Biochemist: The target is an endonuclease/exonuclease/phosphatase domain-containing protein from Mytilus coruscus, possibly just one domain of it, and the design is a 63-residue minibinder.

Target: MMDYTVYRKDRPPSTNNLSYGGVLVAITTNLLSEEIRDLQTDSESIWVQINMTNVRKLIVGSYYRPPSDNGTSIEQLKTSLDRINQNAKSTIILGGDFNLGHINWDIPCTIPSKPDIKLHEQLLNIINEHSLEQIVKKPTRGDRTLDLILTNIPSIVNKVETMPPIGNADHDIVYAECALSLKRNKKITRKTN

Starting design: MAESSWERAARFLREREAEIAGNPEVQYIVFMSDDGHKNVALEPDESLIDYMERASRENRRRR

In silico complex, binder last:
């Protein structure tokens, strides 16, 4: 049975030693991966690197923005992105629930007269600063796109789909098929999210 | 009742389990986040799919 290396950052327990929420990245074990602890902040995020065949790194991030955030979490995401060495031509794939649904991603721009406009502008500024593109073009919850995939090399993405749950509304799964040359034990490269 | 994102992800991977096991060129990277999902520890030798299904069952009991 194929297995995964699982990287988790759980929200600290609040009562009765029970922990709820957090972020996870799981990577098939035939890829050599390791957590990048230098990118860690107080935000709910986890960063993992995988070697590519051309000595570059694939940097994979999972991020959750709580709806109660008034900008601190977004700035901590910016801190992590600032630390990544862009001159080494690292490929970045960042997935997450941003809970910011008032962006028209076709342009992209904030949608006028919607709540939390400054937070949405803050996210767009960070995305632009780091040359990221948001590649999820369909709603992920109702008519909003809250679950995003950001990458600095969108040309590697062959397909992005959303897959609703059966029944009532939780978030859709976002699936992405990417053309990547990843270093592995038996020289195999293929990647999906 | 309604399928959670964790249940949907597990079903997605379960449907593709034979492809994953039989073709070493197929690689998956799974991202997950959750605000209200109870965090359940991985057990030794537990596959990712089995873990996601078990965690989902434990979260159903809180409804």
């Amino acid at each position: 049975m194929m297995d995964y290396t699982v990287y988790r950052k759980d929200r600290p327990p609040s009562t009765n030693n029970l922990s709820y929420g957090g972020v996870l990245v799981a990577i098939t074990t035939n890829l050599l991966s390791e957590e990048i602890r230098d990118l860690q902040t107080d935000s709910e995020s986890i960063w993992v690197q995988i070697n590519m065949t051309n000595v570059r790194k694939l940097i994979v991030g999972s991020y959750y923005r709580p709806p109660s955030d008034n900008g601190t979490s977004i700035e901590q995401l910016k801190t992590s992105l600032d630390r990544i060495n862009q001159n080494a031509k690292s490929t970045i794939i960042l997935g997450g629930d941003f809970n910011l649904g008032h962006i028209n991603w076709d342009i992209p721009c904030t949608i006028p007269s919607k709540p939390d406009i400054k937070l949405h502008e803050q996210l767009l500024n960070i995305i632009n600063e780091h040359s990221l593109e948001q590649i999820v073009k369909k709603p992920t919850r109702g008519d909003r796109t809250l679950d995003l995939i950001l990458t600095n090399i969108p040309s590697i993405v062959n397909k992005v789909e959303t897959m609703p749950p059966i029944g009532n509304a939780d978030h859709d799964i976002v699936y992405a098929e990417c053309a990547l040359s990843l270093k592995r034990n038996k020289k195999i490269t293929r990647k999906t999210n | 009742m309604a399928e959670s994102s964790w249940e949907r992800a597990a079903r997605f991977l379960r449907e593709r389990e034979a492809e994953i096991a039989g073709n070493p060129e197929v690689q998956y990277i799974v991202f997950m986040s959750d605000d209200g999902h109870k965090n359940v520890a991985l057990e030794p030798d537990e596959s990712l799919i089995d873990y996601m299904e078990r965690a989902s069952r434990e979260n159903r009991r809180r409804r």

How does it sit?

Structural biologist: The structures and binding outcomes are all computational estimates, not measurements. The binder's first helix lies against target Met163, Ile173 and Tyr175. Its strand puts Phe31 against target Gly95, the following loop runs along target Ser19 to Gly21, and its second helix reaches target Tyr4 and Arg8. Each round is compared with the running best, initially this design.

Biochemist: What does K38A do?

Structural biologist: The modelled interaction gets much weaker. Binder Lys38, in the loop, rests against target Tyr20, while the alanine variant has no reliable placement. Lysine's long carbon chain probably covers the ring as a methyl group cannot.

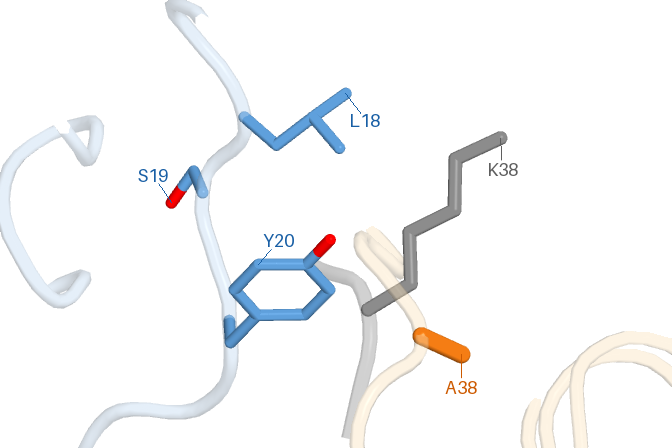
K38A near target Leu18, Ser19 and Tyr20, with the old side chain gray, the new one orange and target residues blue. These views use one predicted model apiece and draw its polar contacts as dashes; the discussion ignores those that don't recur across predictions.

Biochemist: And A9Q/V40N?

Structural biologist: Far inferior by the score, with no dependable pose. Binder Ala9, in the first helix, grazes target Ile173, and loop residue Val40 hydrogen-bonds through its backbone to target Arg8. Both become polar amides, and either could be responsible.

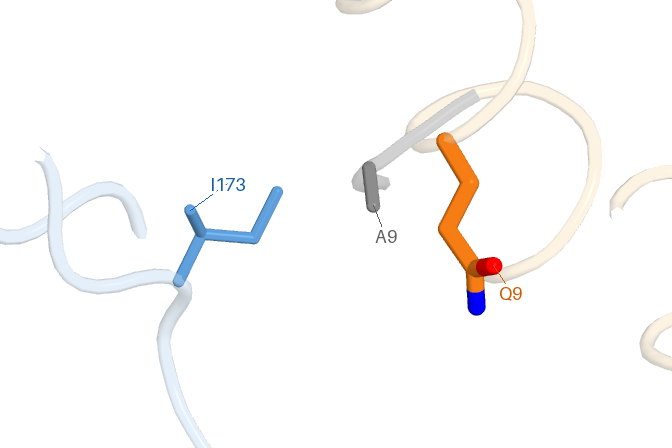
A9Q, laid onto the earlier pose, beside target Ile173.

Biochemist: What about E3Y?

Structural biologist: It weakens the modelled interaction. Near the binder's N-terminus, Glu3 shares a backbone hydrogen bond with target Ile166. Tyrosine leans against that residue instead, apparently a poor trade.

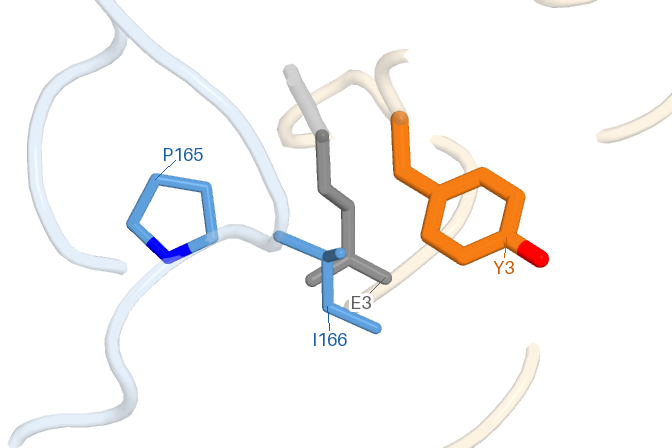
E3Y beside target Pro165 and Ile166.

Biochemist: How does F12L/K38S fare?

Structural biologist: The modelled interaction is far weaker, and the pose uncertain. Binder Phe12 had covered target Met163 and Tyr175 from the first helix. Leucine is smaller, but shortening Lys38 was already costly alone, so we cannot single out Phe12.

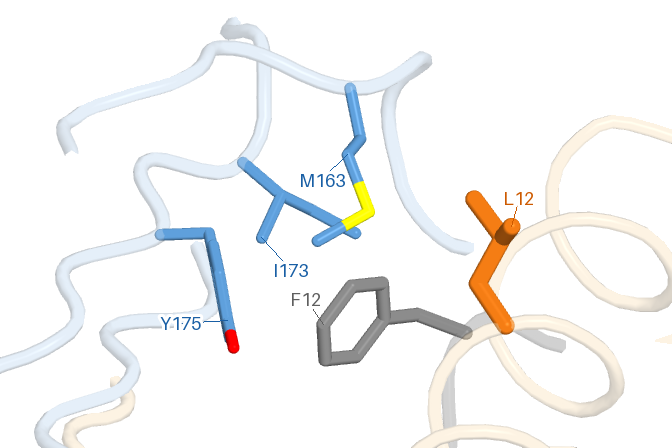
F12L with target Met163, Ile173 and Tyr175.

Biochemist: And A9I?

Structural biologist: The score is essentially unchanged. Isoleucine makes fuller hydrophobic contact with target Ile173, and binder Glu25 and Tyr28 gain hydrogen bonds to target Leu180 and Glu177. The contacts don't explain why this brings no benefit.

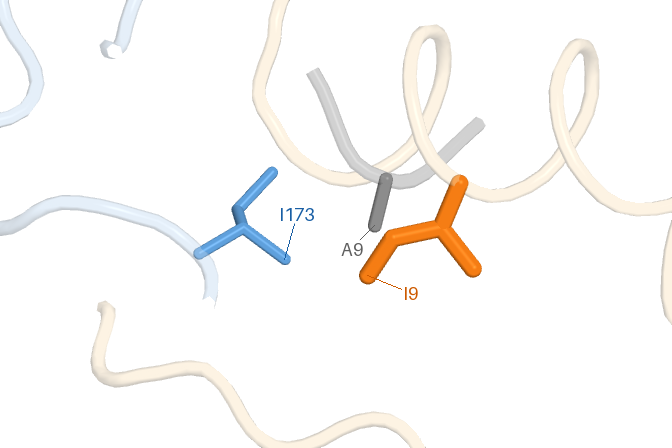
A9I beside target Ile173.

Biochemist: What happens with V30H/D34N?

Structural biologist: It is inferior by the score. In the binder's strand, Val30 had no consistent contact, and Asp34 only brushed target Arg11, Gly21 and Gly22. The variant cannot be placed reliably, so the cause stays unclear.

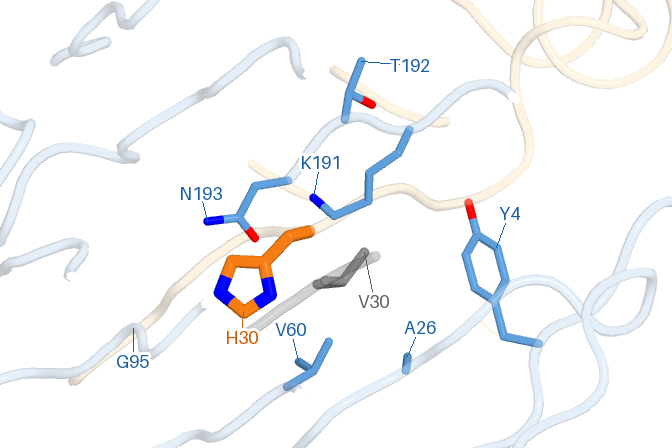
V30H, laid onto the earlier pose, with target residues including Tyr4, Ala26, Val60 and Gly95.

Biochemist: And H37Y?

Structural biologist: The modelled interaction weakens sharply. Binder His37 makes a backbone hydrogen bond with target Gly21, whereas the tyrosine variant finds no convincing pose. Perhaps the larger ring fits this loop badly.

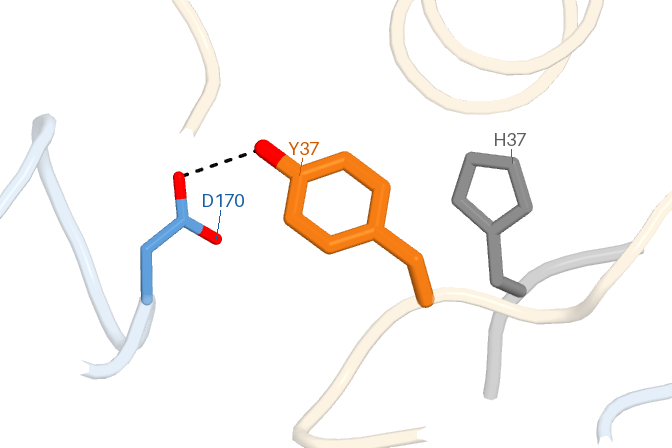
H37Y near target Asp170.

Biochemist: What does P24V change?

Structural biologist: Little, by the score. Binder Pro24, in the loop before the strand, has a backbone hydrogen bond to target Arg184. Valine merely skims Leu180, Ser181 and Arg184, so that bond seems dispensable.

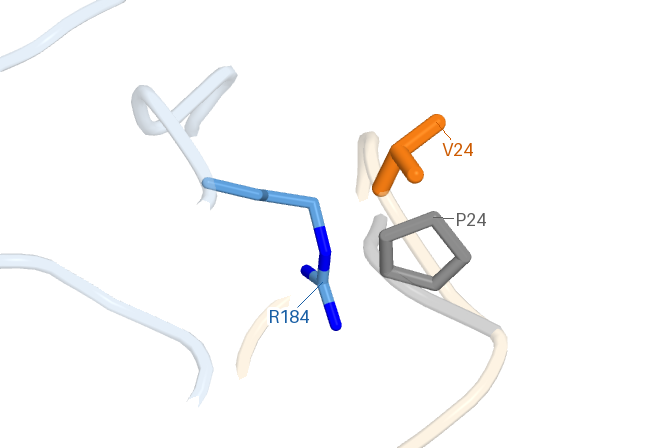
P24V beside target Arg184, with the old binder laid onto the new pose.

Biochemist: And R62M?

Structural biologist: The modelled interaction holds level. Arg62, in the binder's tail, only grazes target Tyr20, and methionine has no lasting contact. There was probably little to lose.

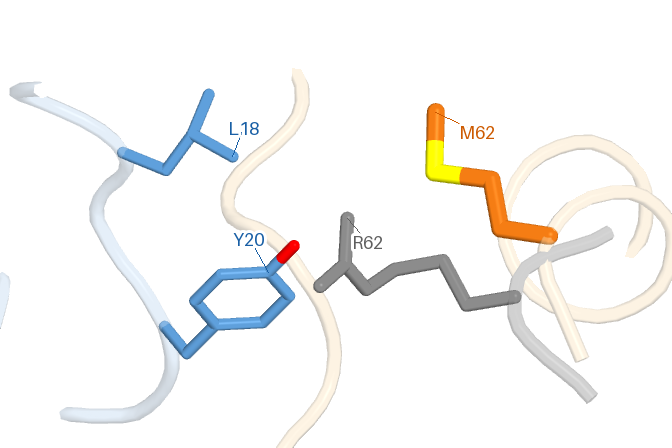
R62M near target Leu18 and Tyr20.

Biochemist: How about R8K/E25I?

Structural biologist: It scores about the same. Binder Arg8 contacts target Met163 and Ile173 and hydrogen-bonds to the Pro164 backbone. In a shifted pose, lysine keeps Ile173 and bonds to the His171 backbone instead, which may compensate. Binder position 25 goes from no stable contact to brushing target Arg184 and Asn185.

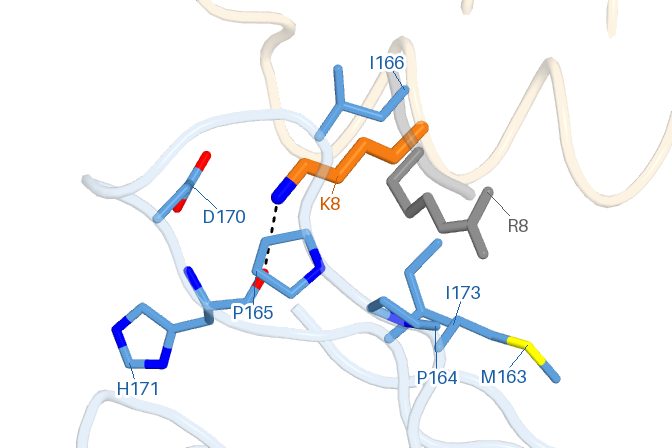
R8K among target residues including Met163, Pro164, His171 and Ile173.

Biochemist: And Y28L/I29L?

Structural biologist: The modelled interaction gets weaker. In the binder's strand, Leu28 reaches target Tyr175, where Tyr28 had no steady partner. Position 29 leaves target Lys191 for Ile93, Cys178 and a backbone bond with Ala176. But the pose shifts, and binder His37 and Asn39 lose their backbone pairing with target Gly21 and Ser19, which may outweigh the gains.

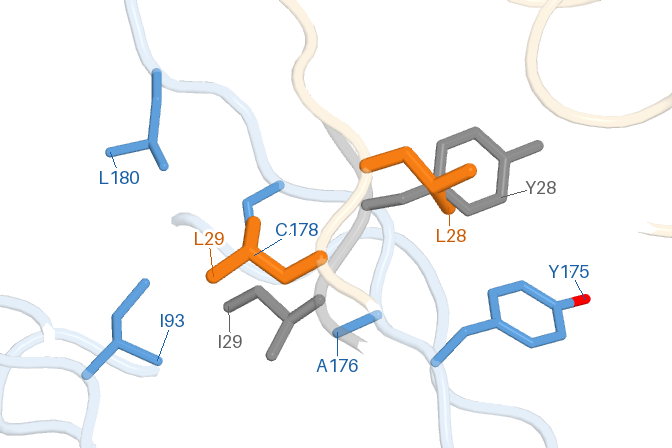
Y28L/I29L near target Ile93, Tyr175, Ala176 and Cys178, with the old binder laid onto the new pose.

Biochemist: What does Y28P do?

Structural biologist: The modelled interaction becomes much stronger, making this the running best. Unlike tyrosine, proline nestles against target Met2, Thr28 and Tyr175. Binder Trp6, Ala9 and Phe12 also gain contacts with target His171, Met163 and Glu161, respectively. Proline often disrupts strands, but near the start of this one, its compact, rigid ring may help seat both strand and helix.

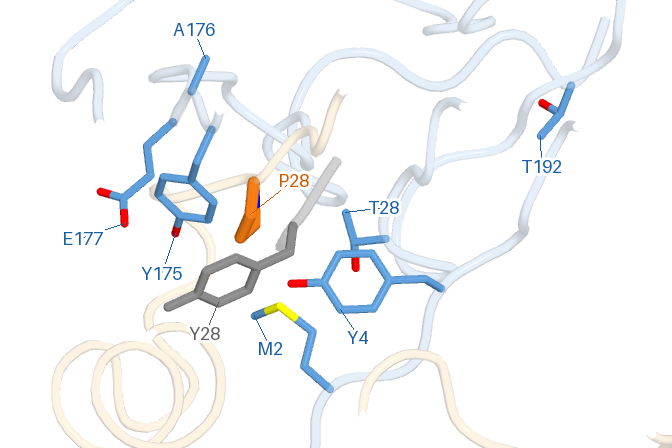
Y28P among target residues including Met2, Tyr4, Thr28 and Tyr175.

Biochemist: With Pro28 carried forward, what about Q27F?

Structural biologist: No real difference by the score. Both residues keep the strand's backbone bond with target Cys178 and touch Leu31 and Leu180. Phenylalanine trades target Thr28 for closer contact with Cys178, while binder Glu17 and Val30 lose contacts. Gln27 stays.

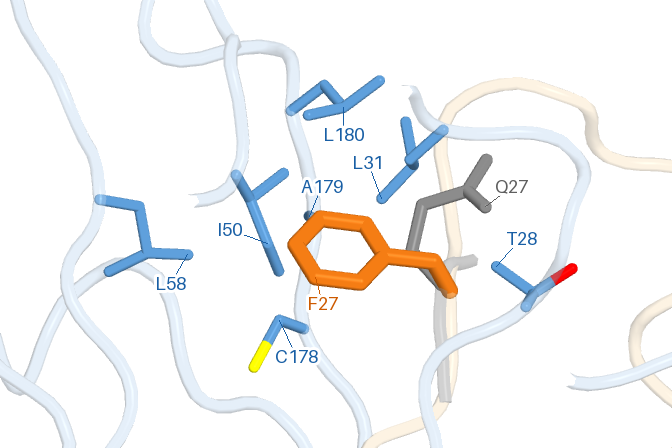
Q27F with target residues including Thr28, Leu31, Cys178 and Leu180.

Biochemist: And W6F/D34G?

Structural biologist: It is superior by the score and becomes the running best. In the first helix, Phe6 keeps tryptophan's contacts with target His171 and Ile173, without the hydrogen bond. At the strand's end, Gly34 gives up aspartate's bonds to target Gly21 and His171 but keeps its backbone pairing with Gly22. Binder Met32 and His37 gain contacts with His171 and Gly21, respectively. Smaller residues may allow a closer fit, though neither substitution can be credited alone.

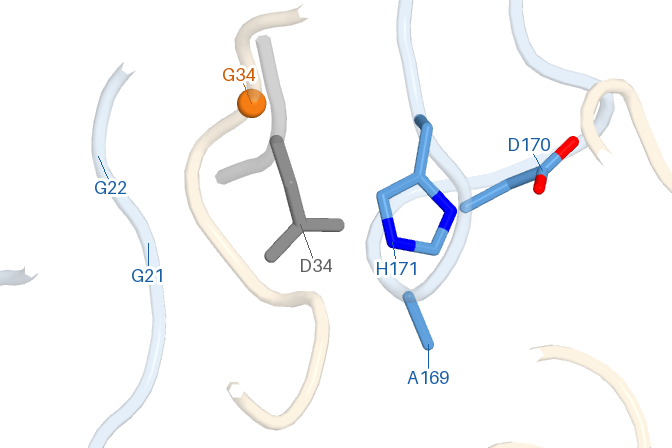
D34G near target Gly21, Gly22, Asp170 and His171.

Biochemist: Keeping both, how does Y51R/R63K fare?

Structural biologist: The modelled interaction is far weaker. Tyr51, in the binder's second helix, hydrogen-bonds to target Arg8, whereas arginine puts one positive charge beside another. Binder His37 also loses its hold on target Gly21 and His171. Repulsion is the likely cause, since tail residue 63 loses only faint contacts with target Leu18 and Tyr20, but the substitutions aren't separated.

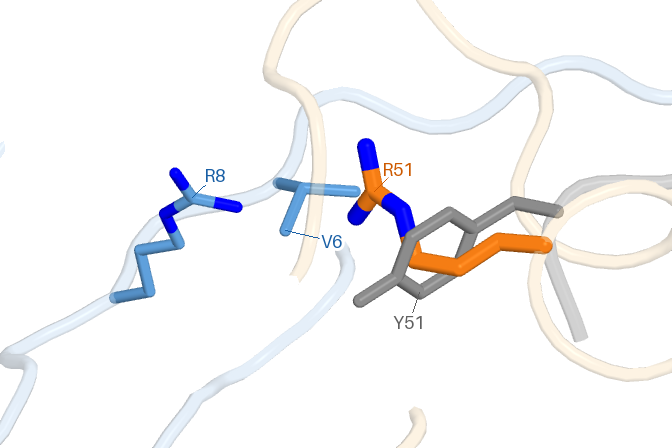
Y51R beside target Val6 and Arg8.

Biochemist: And E25D?

Structural biologist: The score hardly moves. Binder Glu25 skims target Cys178 to Leu180, and aspartate gains a backbone bond with Leu180. That apparently adds little, so the running best stands.

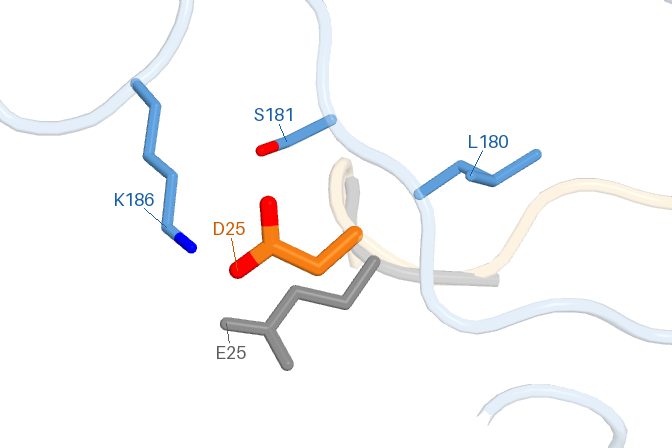
E25D near target Leu180, Ser181 and Lys186.

Biochemist: Which design is best overall?

Structural biologist: W6F/Y28P/D34G, which is far superior to the start by the score and has a confidently predicted interface.

Final design: MAESSFERAARFLREREAEIAGNPEVQPIVFMSGDGHKNVALEPDESLIDYMERASRENRRRR

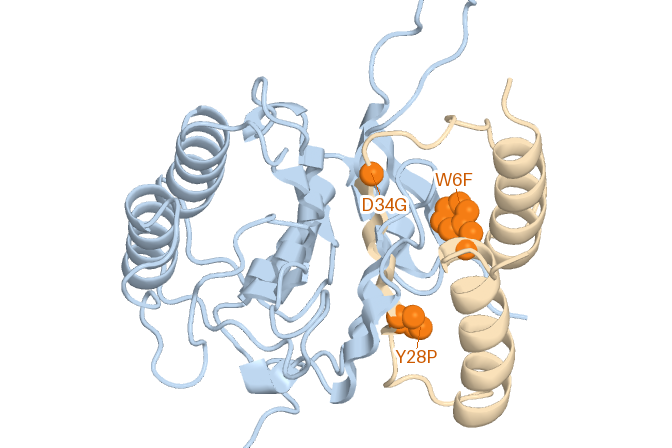
The final complex, with the target pale blue, the binder pale orange and side chains that differ from the start as orange spheres.

Biochemist: So what does this target want from a binder?

Structural biologist: The predictions favor a strand, binder residues 27 to 34, that pairs through its backbone with two target strands, Gly22 to Ala26 and Asp172 to Cys178. It carries a compact proline at 28, a well-surrounded Phe31, and Gly34, which arrived together with Phe6. The first helix lays Phe6, Ala9 and Phe12 over target His171, Ile173, Met163 and Tyr175, with Arg16 forming a salt bridge to target Glu177. The loop keeps His37, a long Lys38 against target Tyr20, and Asn39 bonded to target Ser19, while neutral Tyr51 meets target Arg8.

They disfavor shortening binder Lys38, tyrosine at 3 or 37, and probably positive charge at 51 or shifts that undo the loop's backbone bonds. Binder positions 24, 25, 27 and 62 tolerate the substitutions tried, and extra contacts alone do not guarantee stronger predicted binding.